Tuning a minibinder against the copper chaperone PCu(A)C

The surface this binder covers is a patch of methionine-bearing strands, bordered by loops rich in proline, glycine and alanine, with an arginine and a glutamate supplying charge. It belongs to PCu(A)C, a copper chaperone from an unclassified Bordetella, and the binder is a helical protein of 66 residues. All structures and binding effects here are computed, not observed.

The target sequence, possibly one domain of the protein: MKQAIMLAGLLALPAAAAYAQGGGMPGMSPSATMHDMAPSQASAAPENVSIQGCWIRLLPGGAPSAGYFTVENSGNEPVSLVGVHTDAFGMAMLHQTRKDSKGMMGMSPVSDVPVPPKGRLAFAPGGYHVMLEKPTRPLHAGDKVALTLRLGGNRMLRTQCEARSPASAAK

The starting binder: MRREELLLELERLRRRYARARARAGGSGGDALRRIRERARRDMRRLEEEYPDATDIIQIAQYYILR

Predicted starting complex, target first:
Amino acid sequence: MKQAIMLAGLLALPAAAAYAQGGGMPGMSPSATMHDMAPSQASAAPENVSIQGCWIRLLPGGAPSAGYFTVENSGNEPVSLVGVHTDAFGMAMLHQTRKDSKGMMGMSPVSDVPVPPKGRLAFAPGGYHVMLEKPTRPLHAGDKVALTLRLGGNRMLRTQCEARSPASAAK
Amino acid sequence: MRREELLLELERLRRRYARARARAGGSGGDALRRIRERARRDMRRLEEEYPDATDIIQIAQYYILR
Repeated sequence: MKQAIMLAGLLALPAAAAYAQGGGMPGMSPSATMHDMAPSQASAAPENVSIQGCWIRLLPGGAPSAGYFTVENSGNEPVSLVGVHTDAFGMAMLHQTRKDSKGMMGMSPVSDVPVPPKGRLAFAPGGYHVMLEKPTRPLHAGDKVALTLRLGGNRMLRTQCEARSPASAAK
Repeated sequence: MRREELLLELERLRRRYARARARAGGSGGDALRRIRERARRDMRRLEEEYPDATDIIQIAQYYILR
């Protein structure tokens, strides 16, 4: 009867951020739910920004994993990525690999990654990536991992990423 | 596979540099600078041996040197 069976994402069901806005997103999109009766639409996802092709290279032994994807901005205004979050890792941050004038490769955190209007930006090996540390659960190739990207203006964009094995690199 | 061999070598190097940094005890920037320079040389060698795994090696370098 009344049991602790309610641990399933029942609490998250009505709160998914995909409600009234965009109009096009089924399910948890902004729109249509009573949860969306709040007067402000803070944190609504922008309709003209999307993430394509997200994947995560898992690395073993406490080494950081890395996330990669492409951001598309079909809008007329620039958009910045300013943060990242996930429940699958205890730490997530935006990072960039650069080669300096002496040919030395280095990585550093970045706080702002601009995507121009009508533009694309790739997070790809050798450039931008999401650094992911301290998995909160076991992860295996094929697992889906949700990342939430924070945009300028306190907006958020959620994507699903496919985890990949380090040993299954291109043949 | 070659990637398993690379991953094992990266873990061996991580342990080696962690021990060297612990022995330096946070004293002296010169000791830490020399450790970092050796690590960078080792990573460049690995990039030459494993040119299709540069992303893995760069992540390991970042992790080892922080």

Each trial alters the best design so far, called the parent. Changes come in pairs, so their individual effects can only be inferred.

In the binder's first helix, Glu11 grazes target Gly61. In its third, Asp55 forms a salt bridge with target Arg57 and rests on Pro125. If Glu11Lys/Asp55Glu were made, would binding suffer? No, it is predicted to hold steady, and the parent stays. Lys11 makes no lasting contact, while Glu55 trades the bridge for hydrogen bonds to target Tyr68 and the Gly126 backbone, which may compensate.

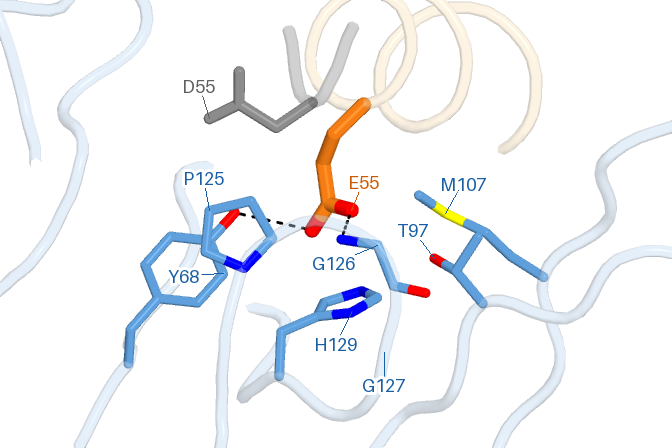
Asp55Glu near target Tyr68, Pro125 and Gly126, with the old side chain gray, the new one orange and target residues blue. Dashes in these pictures mark polar contacts in a single prediction; the text follows the consensus of the predictions, so the two can differ.

Binder Leu7, in the first helix, leans on target Pro166. Would Leu7Trp/Asp55Gly, which also replaces the partner of target Arg57, hurt the binder's grip? Yes, the predicted grip weakens, with no reliable placement on the target. Glycine gives up the salt bridge and tends to loosen helices, though tryptophan's bulk could also be responsible.

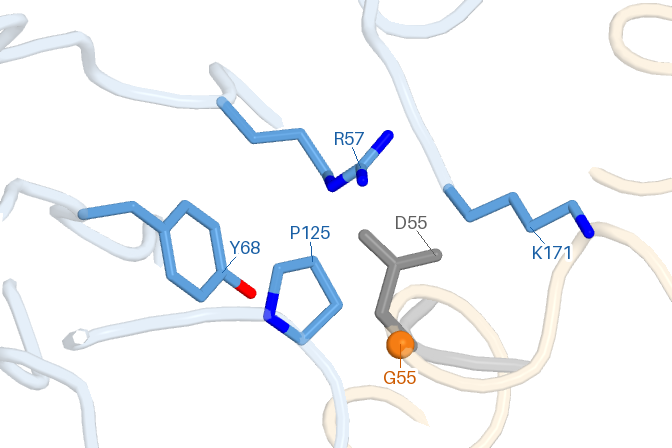
Asp55Gly with target Arg57, Tyr68 and Pro125.

The binder's Met1 has no steady contact, while Arg66, at the opposite end, pairs with target Glu133. Gain, loss or no change from Met1Leu/Arg66Gly? A predicted loss, and the binding position becomes uncertain. Removing the charge pair is the likelier cause.

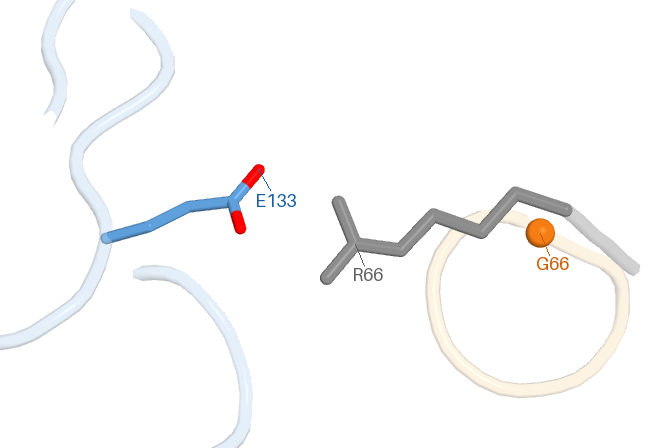
Arg66Gly with target Glu133.

Binder Arg40, in the second helix, touches target Met104, and Tyr62, in the third, lies against target His95, Met107 and Met131. True or false: Arg40Thr/Tyr62Asn binds less tightly than the parent? True, and by a wide predicted margin. No convincing complex emerges, but small, polar asparagine seems a poor substitute for a ring covering methionines.

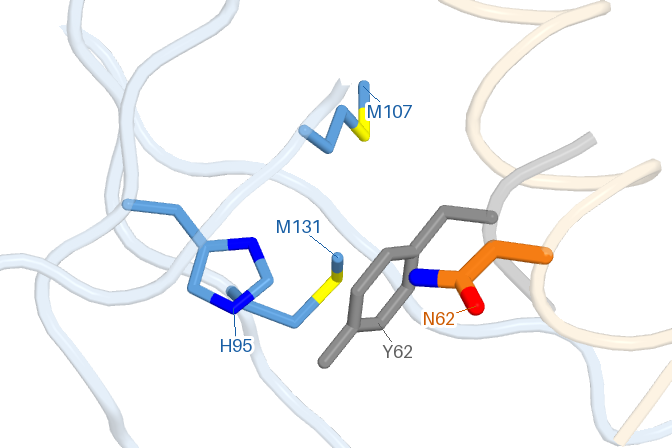
Tyr62Asn with target His95, Met107 and Met131.

Suppose Asp55Tyr/Tyr62Leu replaced both the acid facing target Arg57 and that same ring. Would this be a poorer binder? Yes, much poorer in the prediction, with no dependable fit. Leucine keeps position 62 hydrophobic, but either the missing ring or the missing charge could be to blame.

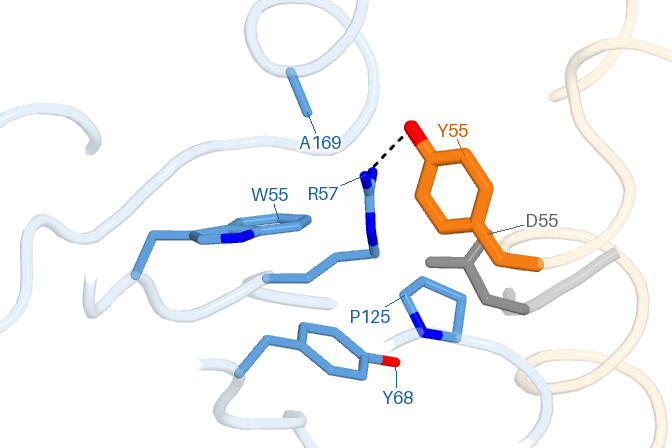
Asp55Tyr with target Arg57, Tyr68 and Pro125.

Binder Arg3, in the first helix, touches target Ala167 and Ala169, close to the like-charged Arg57. Would Arg3Trp/Tyr62Thr, which also replaces the ring on the methionines, bind any differently? Yes, more weakly, by prediction. Trp3 reaches target Pro166 and Ala167, but Thr62 retains only Met107, and binder Ile59 loses target Leu59. The lost packing probably outweighs any relief from charge repulsion.

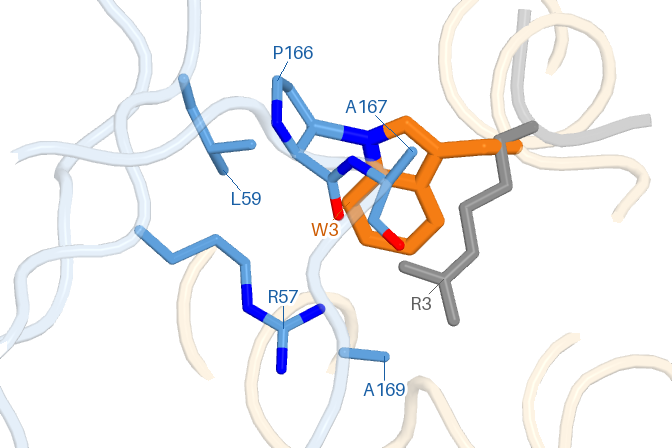
Arg3Trp with target Arg57, Pro166 and Ala167.

On the binder's third helix, Gln58 touches target Met105, while Tyr63 covers the target's Gly62 to Pro64 loop and hydrogen-bonds to its backbone. If Gln58Leu/Tyr63Asp were made, would binding suffer? No, predicted binding improves, and this becomes the parent. Leu58 contacts both Met105 and Met107, while Asp63 keeps only Pro64. A greasy side chain against the methionines plausibly explains the gain.

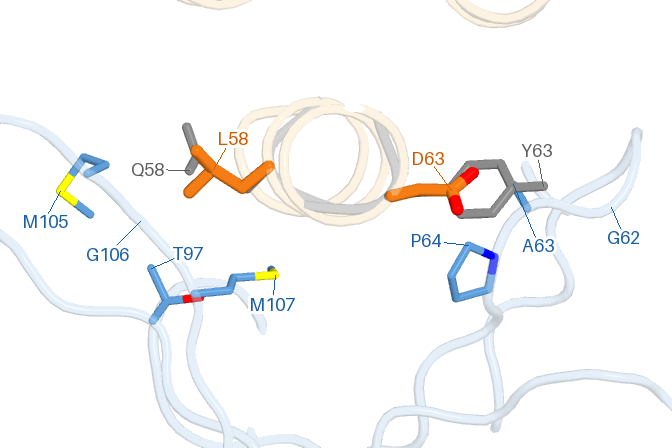
Gln58Leu/Tyr63Asp with target Pro64, Met105 and Met107.

In this parent, binder Arg3 hydrogen-bonds to the target's Ser168 backbone, and Asp55 engages both Arg57 and Tyr68. Would Arg3Lys/Asp55Lys hurt the grip? Yes, severely in the model, which finds no trustworthy arrangement. Lys55 would put a positive charge beside target Arg57, probably turning attraction into repulsion.

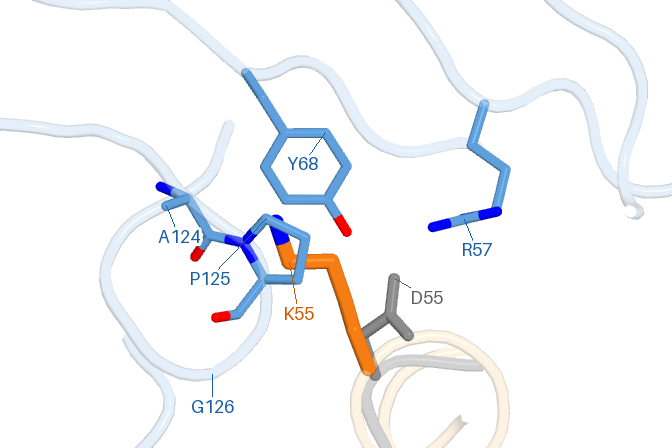
Asp55Lys, overlaid on the parent's pose, with target Arg57, Tyr68 and Pro125.

Binder Leu7 still meets target Pro166, and Arg66 still pairs with target Glu133. Gain, loss or no change from Leu7Pro/Arg66Asn? A computed loss. Pro7 keeps its contact, but Asn66 holds nothing, and binder Arg3 slips off target Ala167 as Glu11 settles on Pro60 and Gly61. Proline may distort the helix, adding to the cost of the lost bridge.

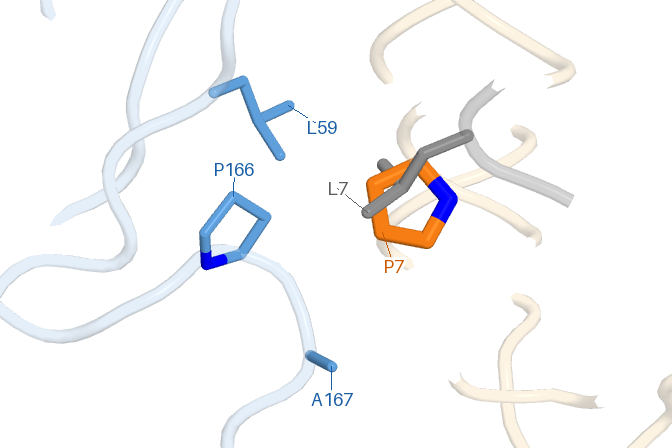
Leu7Pro with target Leu59, Pro166 and Ala167.

Together, binder Leu58 and Tyr62 cover the target's Met105, Met107 and Met131. True or false: Leu58Ser/Tyr62Asn binds less tightly than the parent? True, far less tightly in the prediction, and where it sits is unclear. Two small polar groups presumably leave the methionines poorly covered.

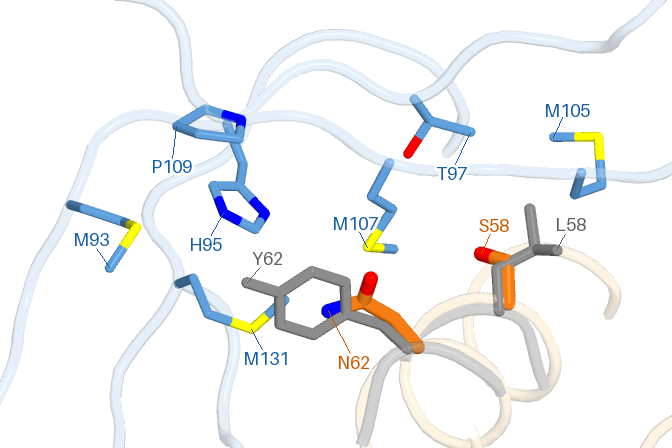
Leu58Ser/Tyr62Asn with target Met105, Met107 and Met131.

Suppose Leu7His/Glu47Asp were present, altering the binder's contact with target Pro166 and a second-helix residue with no steady partner. Would this be a poorer binder? Yes, it is expected to be. His7 touches target Pro60 as well as Pro166, and Asp47 remains uninvolved, so the contacts do not explain the decline.

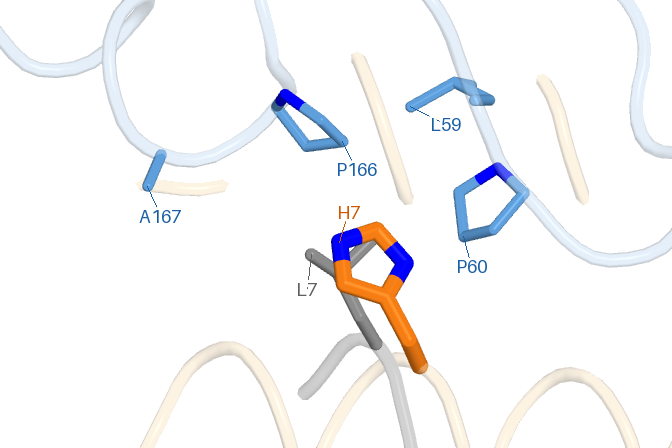
Leu7His with target Pro60 and Pro166.

Next to Leu58 on the methionines, binder Gln61 hydrogen-bonds to the backbone of target Met105. Would Leu58Tyr/Gln61Asp bind any differently? Yes, modelled binding is weaker. Tyr58 touches target Thr97 and Met105 but misses Met107, and Asp61 loses the hydrogen bond. Either loss could matter.

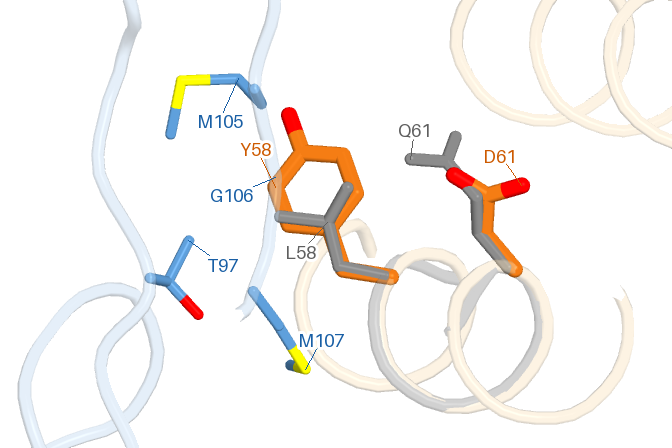
Leu58Tyr/Gln61Asp with target Thr97, Met105 and Met107.

Binder Arg14, in the first helix, only brushes target Gly61 and Ala63, and Ala60, in the third, has no lasting contact. If Arg14Gln/Ala60Phe were made, would binding suffer? No, it is predicted to improve, giving a new parent. Phe60 lies against target Leu59 and Ala63, Gln14 hydrogen-bonds to the Gly61 backbone, and binder Leu7 and Glu11 both reach target Pro60. The pair seems to seat the binder more snugly around this loop.

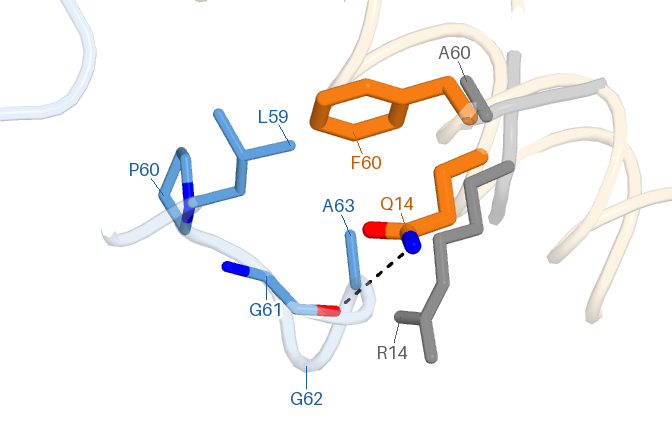
Arg14Gln/Ala60Phe with the target loop from Leu59 to Ala63.

Would Phe60Trp/Arg66Ile, replacing the ring on target Leu59 and the partner of target Glu133, hurt the grip? Yes, predicted binding drops sharply, and no clear docking position remains. Tryptophan may be too large here, and isoleucine cannot form the salt bridge.

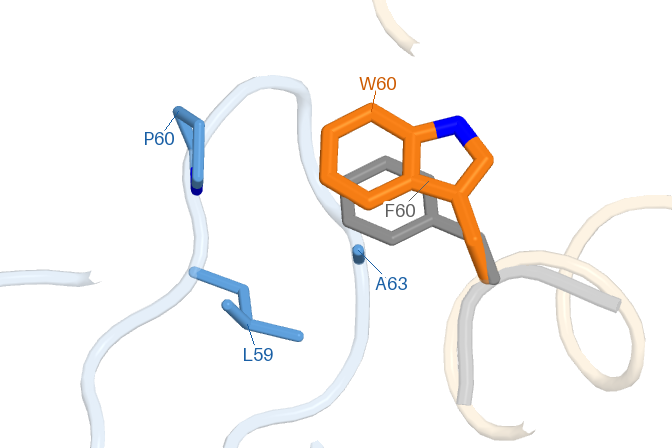
Phe60Trp with target Leu59, Pro60 and Ala63.

In the binder's third helix, Thr54 has no steady contact, while Ile59 sits among target Leu59, Pro64 and Met107. Gain, loss or no change from Thr54Ile/Ile59Met? A predicted gain, which is carried forward. Ile54 reaches target Met105, and the longer, flexible Met59 adds His129. Binder Tyr62 leaves target His95 for Pro64 and a hydrogen bond to Glu133, while Gln14 loses its bond to Gly61. Fuller hydrophobic packing is the likely benefit.

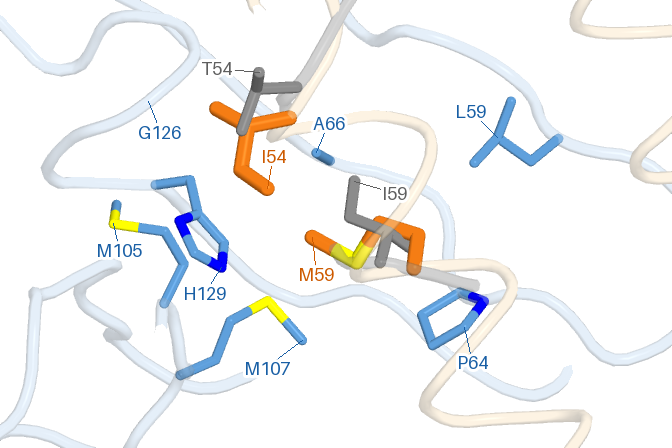
Thr54Ile/Ile59Met with target Met105, Met107 and His129.

Binder Arg3 holds target Ala167 and the Ser168 backbone, and Ile56, in the third helix, rests on target Arg57. True or false: Arg3Tyr/Ile56Tyr binds less tightly than the parent? True, with a large predicted drop. Tyr3 loses its hold, although Tyr56 adds target Leu59 and Pro166, including a backbone hydrogen bond. Those additions apparently cannot offset losing Arg3, or the larger ring fits awkwardly.

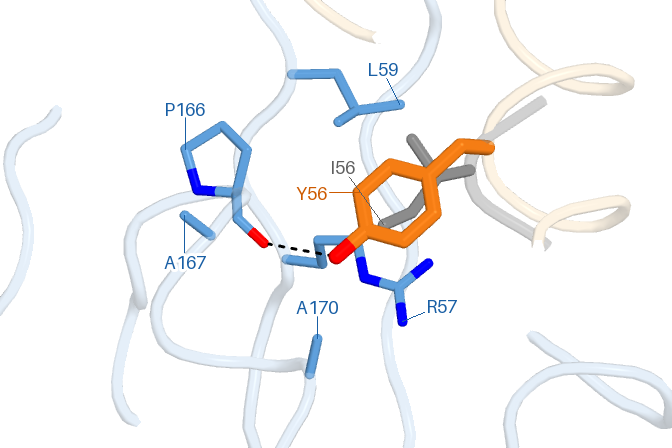
Ile56Tyr with target Arg57, Leu59 and Pro166.

Suppose Asp55Trp/Tyr62Ala removed the acid paired with target Arg57 and the ring spanning Pro64, Met107, Met131 and Glu133. Would this be a poorer binder? Yes, the prediction is far poorer. Trp55 lies on target Pro125 and Gly126, Ala62 keeps only Pro64, and binder Arg66 loses Glu133. Giving up both salt bridges and the ring's packing probably accounts for it.

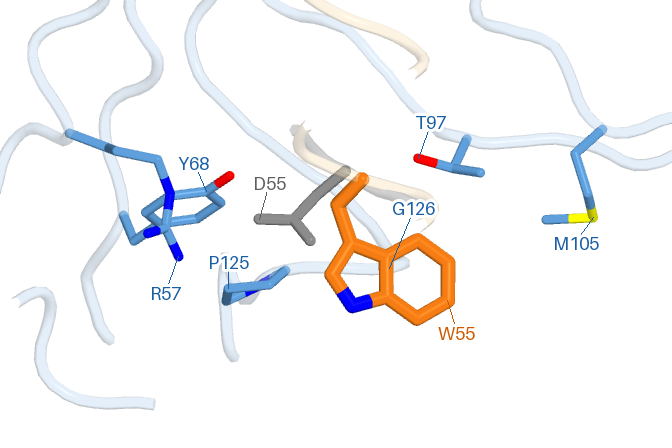
Asp55Trp with target Arg57, Pro125 and Gly126.

The best design carries Arg14Gln/Thr54Ile/Gln58Leu/Ile59Met/Ala60Phe/Tyr63Asp. It is predicted to bind far better than the starting binder, with a confidently modelled interface.

Its sequence: MRREELLLELERLQRRYARARARAGGSGGDALRRIRERARRDMRRLEEEYPDAIDIILMFQYDILR

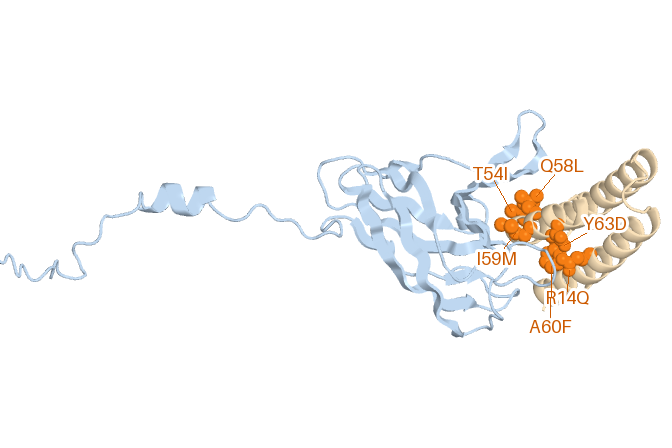
The final complex, with the target pale blue, the binder pale orange and side chains that differ from the start as orange spheres.

Against this target, the predictions favor a hydrophobic face on the binder's third helix. Ile54, Leu58 and Met59 cover the target's Met105 and Met107, Phe60 meets its Leu59 loop, and Tyr62 spans Met107 and Met131 while hydrogen-bonding to Glu133. Charges flank that face: an acid at binder position 55, near target Arg57 and Tyr68, and Arg66 opposite target Glu133. On the first helix, they favor keeping Arg3 and Leu7 against the target's Pro166 to Ser168 loop, with Gln14 near its Pro60. Binder position 63 can do without a ring.

The predictions discourage shrinking binder Tyr62, removing the charge at 55 or 66, putting a small polar residue at 58, or adding bulkier rings at 3, 7, 56, 58 or 60. Because every change came with a partner, the preferences seen repeatedly, especially at 55, 62 and 66, are the best supported.